Q: How can a minibinder cover a site where greasy leucines and methionines lie among charged side chains that would rather stay in water? The target is PhnF, a bacterial transcriptional regulator of phosphonate metabolism.

Target sequence: MVYTGLYDFMQLQRQAPDPLYLQIKDGLIAAIRAGDYAPHERLPSERELSEQYAVSRMTVRQALLSLVRDGVIYTRVGKGTFVAAPKIDQQLRTLTGFSQDVQARGGRPSSRVLDARVIGAAPEVAAALRITPQSEVIRLARLRLSDDLPLAVETAYLPFARFPALLTHDFAVESLYAVLEHQYGLALTQAEQVLEAVVADAEEVRLLELTAPAAVMRMQRLTVDSDGEPVEYVLSSYRGDRYKFRFALQAGR

Starting binder sequence: MRISYEIRIRINRDDDDDDDDDEEEEITFEIPLEIDVDDTEEEVLDKLLEEVRKNPDIDEDVDPEVMAQLAYIVRFIVFIIMDFLDEFRGH

Modelled complex:
Amino acid sequence: MVYTGLYDFMQLQRQAPDPLYLQIKDGLIAAIRAGDYAPHERLPSERELSEQYAVSRMTVRQALLSLVRDGVIYTRVGKGTFVAAPKIDQQLRTLTGFSQDVQARGGRPSSRVLDARVIGAAPEVAAALRITPQSEVIRLARLRLSDDLPLAVETAYLPFARFPALLTHDFAVESLYAVLEHQYGLALTQAEQVLEAVVADAEEVRLLELTAPAAVMRMQRLTVDSDGEPVEYVLSSYRGDRYKFRFALQAGR
Amino acid sequence: MRISYEIRIRINRDDDDDDDDDEEEEITFEIPLEIDVDDTEEEVLDKLLEEVRKNPDIDEDVDPEVMAQLAYIVRFIVFIIMDFLDEFRGH
């Protein structure tokens, strides 16, 4: 059966210890959480739900009243019953809302090149770039700063055979992607990124001027061209301690 | 230009006291996200929050500290994404 809303009408377990209205309530919560209903979308009427669940209207009404009490749905007299915005969305938007924390992005950006050389690809890099292990790669490590404060360490790996003149550029002041696009004619079409919060290692503590123990957001990015060929594999660490404290303090106000 | 993200978030959660140990419980998100280079910060946040709310481990009873960690991580992910998009906009 193809269906929208309360799609695969959940079968009630009439012999279960849970009352039928709780089973209906839990089923509706699960459907809303799965995204079957958008915020402010209209739910089926009491009559429609009573027919779909094969229960009395009073049982459905009890479930709906409980959902209204919990803030999961709301009613408008004469208009029906609607999905409320999820509490998590409301809490997260409040905590991420209109804040001057974006100033870290708006500060004076600068970069410092920590390393720029050709090396043999380590196994992880070779696998990501789909090249033979120990093939030559450009290793470009940079410290990113805002108002002279270290924010991130980025280490980019690119196939040397494809970009043999890349290191003639000064990437303390030039954009890597601008060079790839402008001078190598690349159309970068897709990037995949994995982000994870972890405890900083000693090098991250040193480079980012952290006070151990500290957290960083580690990122792995693979960027490909229009033919799906790997162009750049990046390992980055963003300091999280400063952003975390600033966001939490402002969001709390 | 379209950019595909696979975002992995790990958050420590207070343990349920049901016969398990007192060790921290993890909440893990694996979030596929499709971003257009022209997306605004709000559009990126909206897309990210849509995926976050699909996680069955997140409900109305989630520990406020877990919610605070999640909010911080979400904002930081949006910042990292917007920082990356700026590289393509020729800032």
């Amino acid at each position: 059966m193809v269906y929208t809303g309360l799609y695969d009408f959940m079968q009630l377990q009439r012999q279960a210890p849970d009352p039928l209205y709780l089973q209906i309530k839990d089923g509706l919560i699960a459907a809303i959480r799965a995204g079957d209903y958008a915020p402010h979308e209209r739910l089926p009427s009491e009559r429609e739900l009573s027919e779909q669940y094969a229960v009395s209207r009073m049982t459905v009404r009890q479930a709906l009243l409980s959902l209204v009490r919990d803030g999961v749905i709301y009613t408008r007299v004469g208009k029906g019953t609607f999905v409320a915005a999820p509490k998590i969305d409301q809490q997260l938007r409040t905590l991420t809302g209109f804040s001057q924390d974006v100033q870290a992005r708006g500060g004076r950006p600068s970069s410092r090149v920590l390393d720029a050389r050709v090396i043999g690809a380590a196994p992880e890099v070779a696998a990501a770039l789909r090249i033979t292990p120990q093939s030559e790669v450009i290793r470009l490590a940079r410290l990113r700063l805002s108002d002279d404060l270290p924010l991130a360490v980025e280490t980019a790996y690119l196939p040397f055979a494809r970009f043999p003149a890349l290191l003639t550029h000064d990437f303390a002041v030039e954009s890597l992607y601008a060079v790839l696009e402008h001078q190598y004619g690349l159309a970068l079409t897709q990037a995949e990124q994995v982000l994870e919060a972890v405890v900083a290692d000693a090098e991250e503590v040193r480079l980012l001027e952290l006070t151990a123990p500290a957290a960083v957001m580690r990122m792995q990015r693979l960027t490909v061209d229009s033919d799906g060929e790997p162009v750049e594999y990046v390992l980055s660490s963003y300091r999280g301690d400063r952003y975390k404290f600033r966001f939490a303090l402002q969001a709390g106000r | 230009m379209r950019i595909s993200y696979e975002i992995r978030i790990r958050i420590n959660r207070d343990d349920d006291d049901d016969d398990d140990d007192d060790e921290e419980e993890e909440i893990t998100f694996e979030i596929p996200l499709e971003i257009d280079v022209d997306d605004t910060e709000e559009e990126v946040l909206d897309k990210l929050l849509e995926e976050v709310r699909k996680n069955p481990d997140i409900d109305e009873d989630v520990d406020p500290e877990v919610m605070a960690q999640l909010a911080y991580i979400v904002r930081f992910i949006v910042f990292i994404i917007m920082d990356f998009l700026d590289e393509f906009r020729g800032h």

A: It has to bury nonpolar surface while leaving polar groups with partners, and the starting binder finds no convincing placement. All structures and outcomes here are computed predictions, not experimental observations. Each mutant is built on, and compared with, the best binder so far, the incumbent.

Q: What comes of mutating glutamate 87 to arginine, in the binder's second helix?

A: The glutamate has no reliable contacts to describe. The mutant outperforms the start in silico and becomes the incumbent. Binder Arg87 forms a salt bridge with target Glu154, lies against Tyr177 and hydrogen-bonds to Tyr238. These gains apparently outweigh repulsion from the target's nearby Arg142, Arg144 and Arg221.

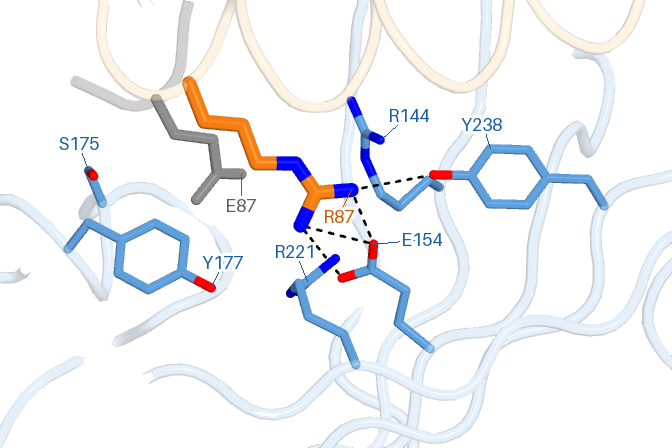
Glutamate 87 to arginine, with the old side chain gray, the new one orange, and target residues including Glu154, Tyr177 and Tyr238 blue. Dashes in these pictures mark polar contacts in a single prediction; the text follows the consensus of the predictions, so the two can differ.

Q: What about leucine 45 to glycine, phenylalanine 76 to tyrosine and aspartate 83 to asparagine?

A: Binder Leu45, in the first helix, touches target Arg93 and Phe98. In the second, Phe76 meets target Met217 and Tyr238 through Gly240, while Asp83 pairs with target Arg144. The combination is predicted to be damaging, leaving no dependable pose. Glycine may loosen the helix, and asparagine cannot keep the salt bridge.

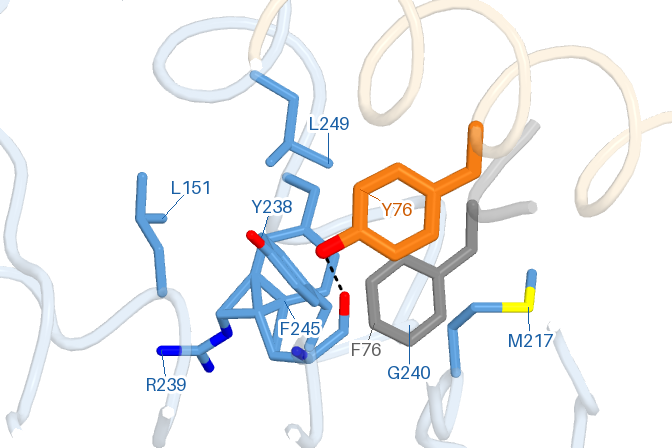
Phenylalanine 76 to tyrosine, beside target Met217, Tyr238, Arg239 and Gly240.

Q: And tyrosine 5 to phenylalanine, glutamate 42 to aspartate and leucine 49 to tyrosine?

A: Tyr5, on the binder's first strand, hydrogen-bonds to target Gln193 and touches Leu195. Binder Glu42 lacks a steady partner, and Leu49 rests on target Leu92. This mutant underperforms badly in silico and cannot be placed reliably. A lost hydrogen bond or crowding at position 49 could be responsible.

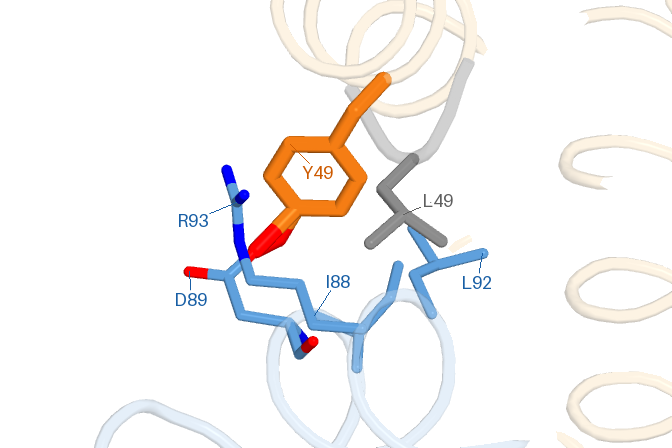
Leucine 49 to tyrosine, near target Ile88, Asp89, Leu92 and Arg93.

Q: How do glutamate 41 to tyrosine, glutamate 42 to methionine and isoleucine 80 to leucine fare?

A: Binder Glu41 pairs with target Arg105 and touches Phe98 and Val102. Binder Glu42 is free, and Ile80 sits against target Met217 and Tyr238. The modelled interface deteriorates, and the pose becomes uncertain. Removing the salt bridge or reshaping position 80 might explain it.

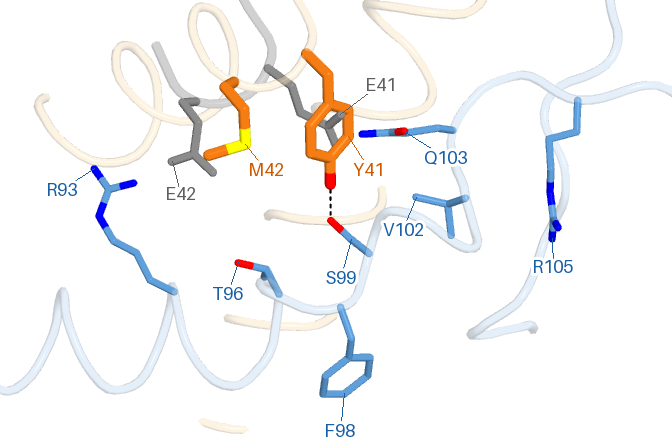
Glutamate 41 to tyrosine and glutamate 42 to methionine, with target Phe98, Val102 and Arg105.

Q: What does valine 78 to leucine do alone?

A: Val78, in the binder's second helix, touches target Phe98. The mutation is predicted to be tolerated, without advantage, so the incumbent stays. Leu78 has no lasting target contact, which suggests the valine's contact is dispensable.

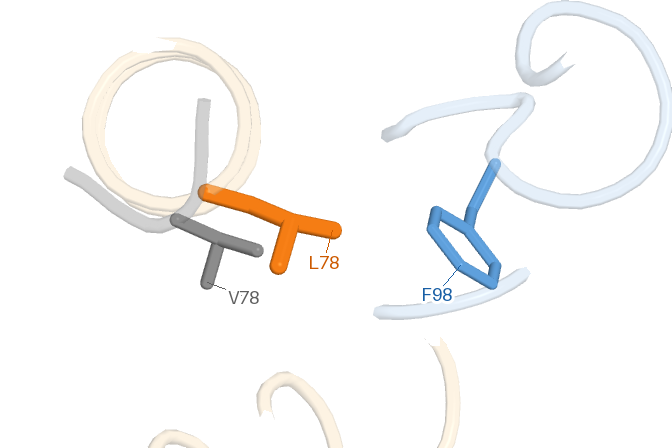
Valine 78 to leucine, with target Phe98.

Q: What about isoleucine 7 to alanine, leucine 70 to aspartate and phenylalanine 88 to tyrosine?

A: These binder residues lie against target Leu195, Leu92 and Tyr177, respectively. The mutant underperforms in silico, with no trustworthy placement. Alanine gives up nonpolar surface and aspartate puts charge against a leucine, both plausible costs.

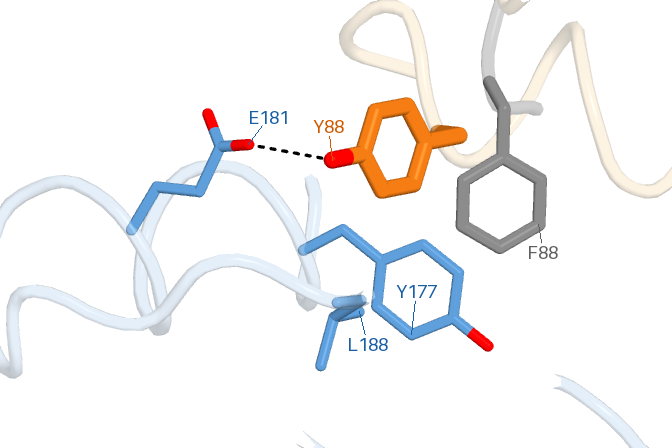
Phenylalanine 88 to tyrosine, near target Tyr177, Glu181 and Leu188.

Q: And serine 4 to leucine, methionine 67 to tyrosine and phenylalanine 84 to lysine?

A: Binder Ser4 pairs through its backbone with target Ala191 and Gln193, and Met67 touches target Gln91 and Leu92. Binder Phe84 nestles among target Tyr177, Ala191, Gln193 and Arg221. The set is predicted to be severely damaging, and no clear pose survives. Lysine in a ring's place beside an arginine is a reasonable suspect, though its effect is not isolated.

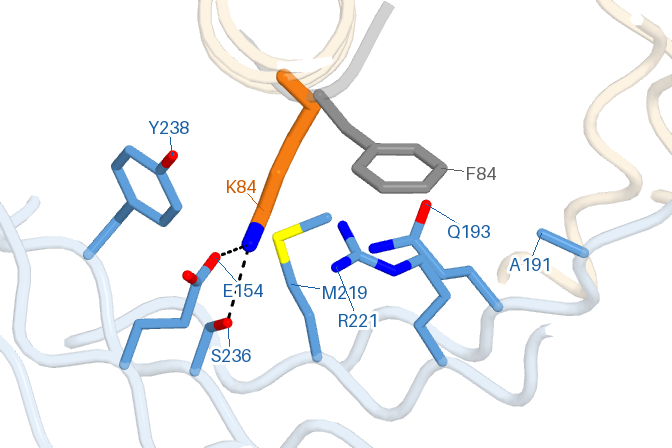
Phenylalanine 84 to lysine, among target Ala191, Gln193, Met219 and Arg221.

Q: What follows from tyrosine 5 to asparagine, phenylalanine 76 to methionine and isoleucine 80 to valine?

A: Binder Tyr5 meets target Gln193 and Leu195, while Phe76 and Ile80 share target Met217 and Tyr238. The modelled interface improves greatly, and all three mutations enter the incumbent. Asn5 keeps the hydrogen bond to target Gln193, Met76 contacts target Met217 and Gly240, and Val80 reaches target Leu195, Met217, Met219 and Tyr238. Smaller or more flexible side chains may let the binder settle closer, but the credit belongs to the group.

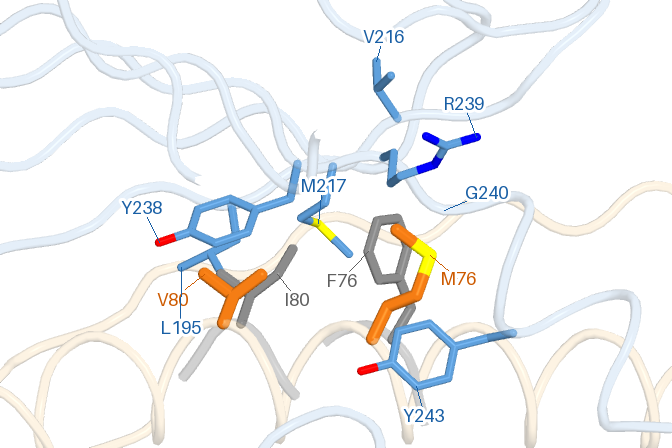
Phenylalanine 76 to methionine and isoleucine 80 to valine, with target Leu195, Met217, Tyr238 and Gly240.

Q: How about isoleucine 7 to valine, arginine 53 to aspartate and phenylalanine 79 to leucine?

A: Binder Ile7 touches target Leu195, and Arg53, in the first helix, forms a salt bridge with target Asp89. Phe79, in the second, meets target Arg105, Leu151 and Tyr238. In silico, the mutant underperforms by a wide margin. Val7 only grazes target Leu195, Asp53 hardly reaches target Asp89, and Leu79 contacts target Tyr243 instead. Charge repulsion and lost packing probably add up.

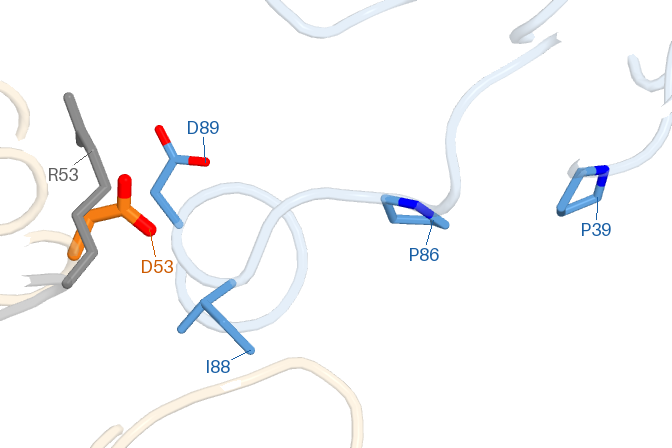
Arginine 53 to aspartate, near target Pro86, Ile88 and Asp89.

Q: And methionine 1 to isoleucine, arginine 53 to glutamate and valine 80 to isoleucine?

A: Binder Met1 lies along target Leu188 through Ala191, Arg53 pairs with target Asp89, and Val80 covers the patch around target Met217. The modelled interface deteriorates. Ile1 keeps only target Thr189, and Ile80 loses target Met219. Glu53 hydrogen-bonds to the backbone of target Asp89, without a salt bridge. Thinner packing and neighbouring acids may both contribute.

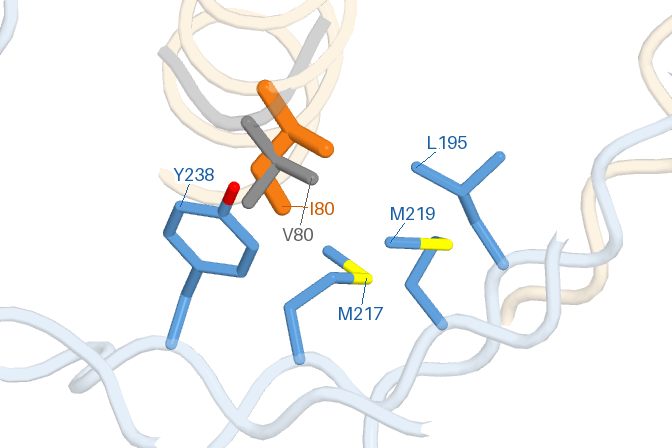
Valine 80 to isoleucine, against target Leu195, Met217, Met219 and Tyr238.

Q: What happens with asparagine 5 to tyrosine, glutamate 41 to asparagine and methionine 67 to asparagine?

A: Binder Asn5 hydrogen-bonds to target Gln193, Glu41 pairs with target Arg105, and Met67 leans on target Gln91 and Leu92. These mutations are predicted to be highly damaging. Tyr5 retains the hydrogen bond, but Asn41 merely brushes the target and Asn67 has no stable partner. The binder shifts, shedding contacts with target Ile88, Leu92 and Arg93, perhaps because its helices have lost anchors.

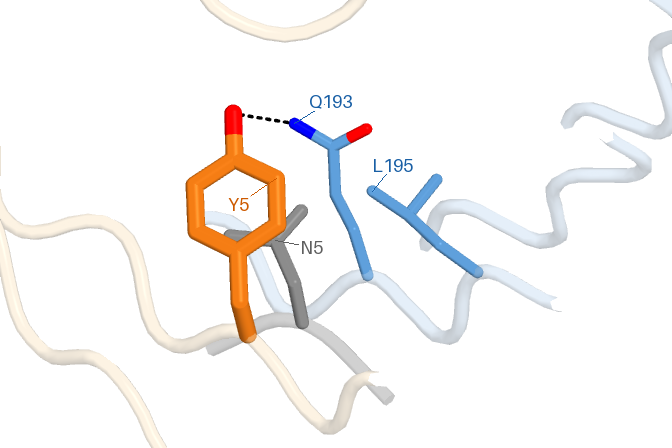
Asparagine 5 to tyrosine, beside target Gln193 and Leu195.

Q: What about arginine 8 to tyrosine, arginine 75 to serine and isoleucine 77 to alanine?

A: Binder Arg8 pairs with the backbone of target Leu195 and touches Glu196. In the second helix, Arg75 engages target Thr96 and Asp101, and Ile77 touches target Met217. The trio is predicted to be advantageous and is carried forward. Tyr8 keeps the arginine's contacts and adds target Val194, while Ser75 and Ala77 scarcely reach the target. Binder Glu41 gains a hydrogen bond to target Gln100. Ring packing or reduced helix bulk may compensate for the lost salt bridge with target Asp101.

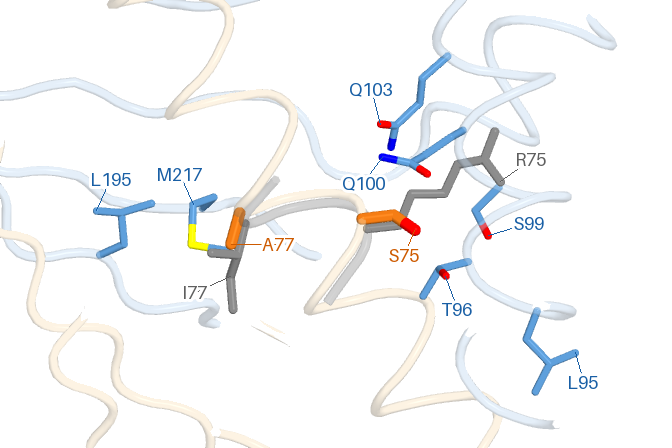
Arginine 75 to serine and isoleucine 77 to alanine, with target Thr96, Gln100, Leu195 and Met217.

Q: And aspartate 18 to leucine, proline 56 to isoleucine and isoleucine 73 to glutamine?

A: The first two sit in binder loops without regular target partners, and Ile73 touches target Ala197. The modelled interface is about as good as before, so the incumbent remains. Gln73 still meets that alanine, suggesting this contact need not be strictly nonpolar.

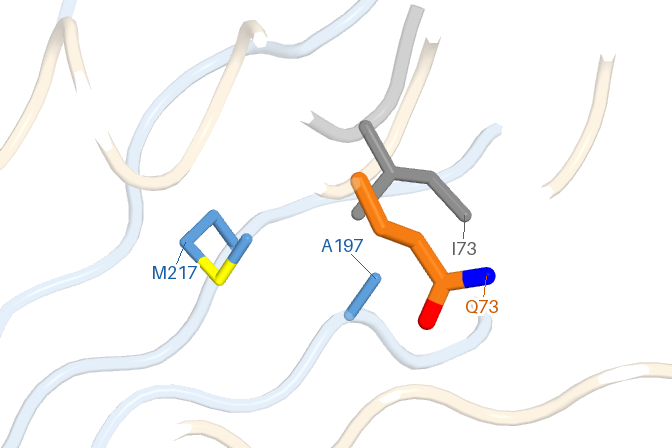
Isoleucine 73 to glutamine, near target Ala197 and Met217.

Q: How do serine 4 to lysine, glutamate 6 to leucine and proline 56 to isoleucine compare?

A: Binder Ser4 and Glu6 make backbone hydrogen bonds along target Ala191, Gln193 and Leu195, while Pro56 is unengaged. The mutant roughly ties in silico and is not kept. Lys4 and Leu6 preserve those bonds, presumably because the pairing depends little on these side chains.

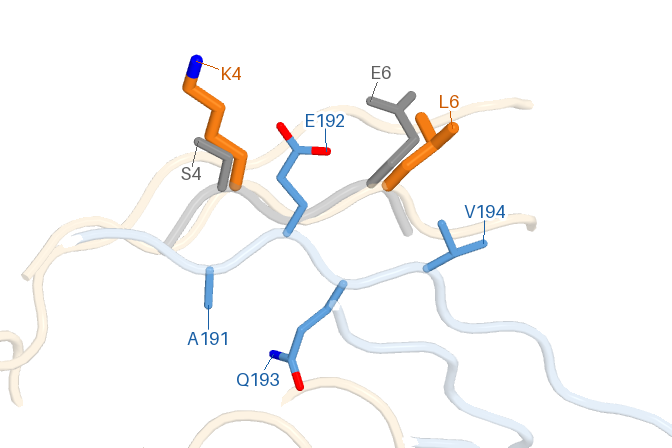
Serine 4 to lysine and glutamate 6 to leucine, along target Ala191 through Val194.

Q: What does arginine 53 to glutamine do alone?

A: The arginine forms a salt bridge with target Asp89. Its replacement is predicted to be tolerated, leaving the incumbent in place. Gln53 hydrogen-bonds to both the side chain and backbone of that aspartate, so a neutral donor seems sufficient, something the acidic replacements cannot readily supply.

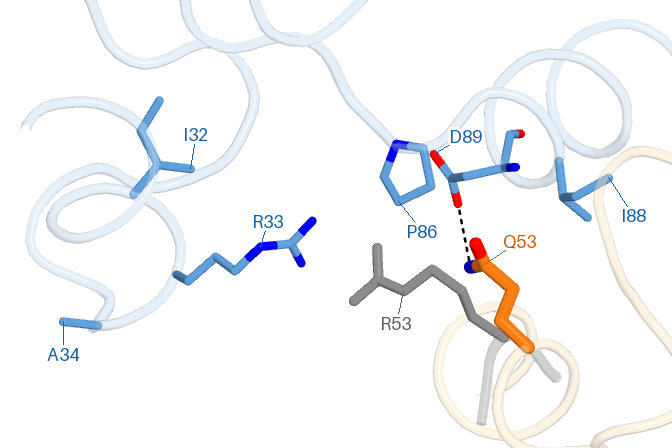
Arginine 53 to glutamine, beside target Pro86, Ile88 and Asp89.

Q: What about isoleucine 3 to alanine, glutamate 60 to aspartate and phenylalanine 79 to isoleucine?

A: Binder Ile3 rests on target Ala191 and Gln193, loop residue Glu60 skims target Pro86 through Ile88, and Phe79 contacts target Leu151 and Tyr238. The modelled interface deteriorates sharply. Ala3 makes little contact, although Asp60 gains hydrogen bonds to the target backbone. Ile79 moves to target Tyr243, as leucine does. Lost packing at positions 3 and 79 is the likely cost.

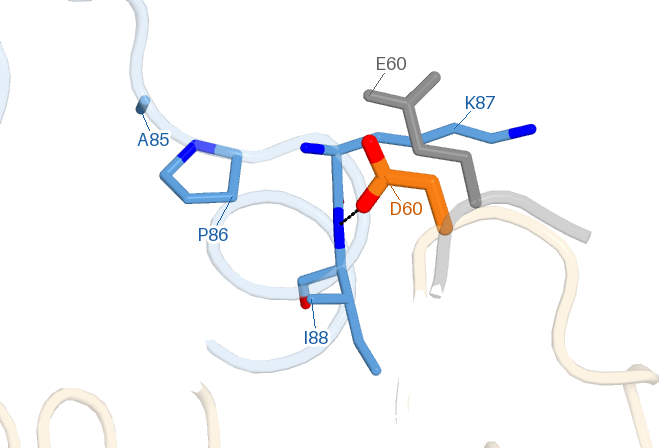
Glutamate 60 to aspartate, near target Pro86, Lys87 and Ile88.

Q: And glutamate 60 to aspartate with leucine 70 to isoleucine and leucine 85 to isoleucine?

A: Binder Glu60 has only glancing contacts, Leu70 touches target Leu92, and Leu85 has no consistent partner. This mutant runs level with the incumbent in silico and does not replace it. Asp60 hydrogen-bonds to the backbone of target Ile88, and Ile70 keeps target Leu92. That points toward positions 3 and 79 as the previous mutant's trouble.

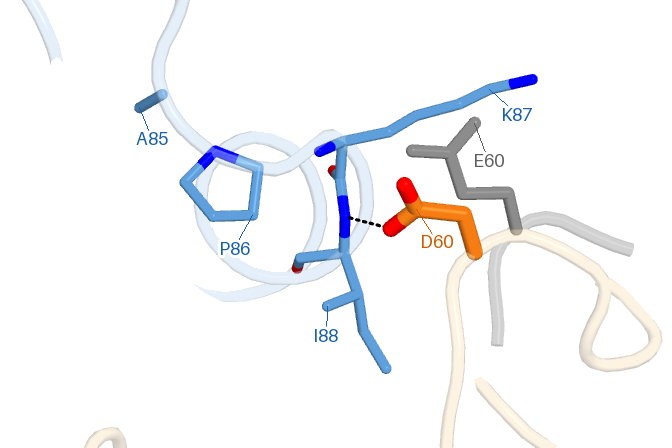
Glutamate 60 to aspartate, alongside target Ala85 through Ile88.

Q: Which design comes out best overall?

A: The incumbent, which far outperforms the start in silico and has a confidently predicted interface. It carries tyrosine 5 to asparagine, arginine 8 to tyrosine, arginine 75 to serine, phenylalanine 76 to methionine, isoleucine 77 to alanine, isoleucine 80 to valine and glutamate 87 to arginine.

Its sequence: MRISNEIYIRINRDDDDDDDDDEEEEITFEIPLEIDVDDTEEEVLDKLLEEVRKNPDIDEDVDPEVMAQLAYIVSMAVFVIMDFLDRFRGH

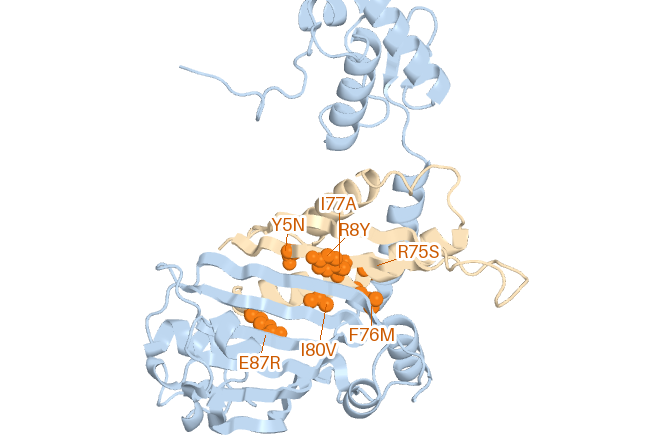
The whole final complex, with the target pale blue, the binder pale orange and side chains that differ from the start as orange spheres.

Q: So what does this target want from a binder?

A: The predictions favor a strand that pairs with the backbone of target Thr189 through Leu195. Binder positions 4 and 6 accept different side chains, while the preferred strand has isoleucines at 3 and 7, a small hydrogen-bonding residue at 5 and tyrosine at 8.

On the binder's second helix, they favor flexible Met76 and compact Val80 over target Met217, aromatic rings at 79 and 84, and Asp83 facing target Arg144. Binder Arg87, opposite target Glu154, is the only gain traced to a single mutation. The other preferences rest on grouped mutations and contacts. Around target Leu92, the models favor nonpolar binder residues at 49, 67 and 70, and opposite target Asp89, arginine or glutamine at 53.

They argue against acids at binder positions 53 and 70, lysine at 84, aliphatic replacements for Phe79, trimming the strand's isoleucines, and restoring bulk at 5 and 80.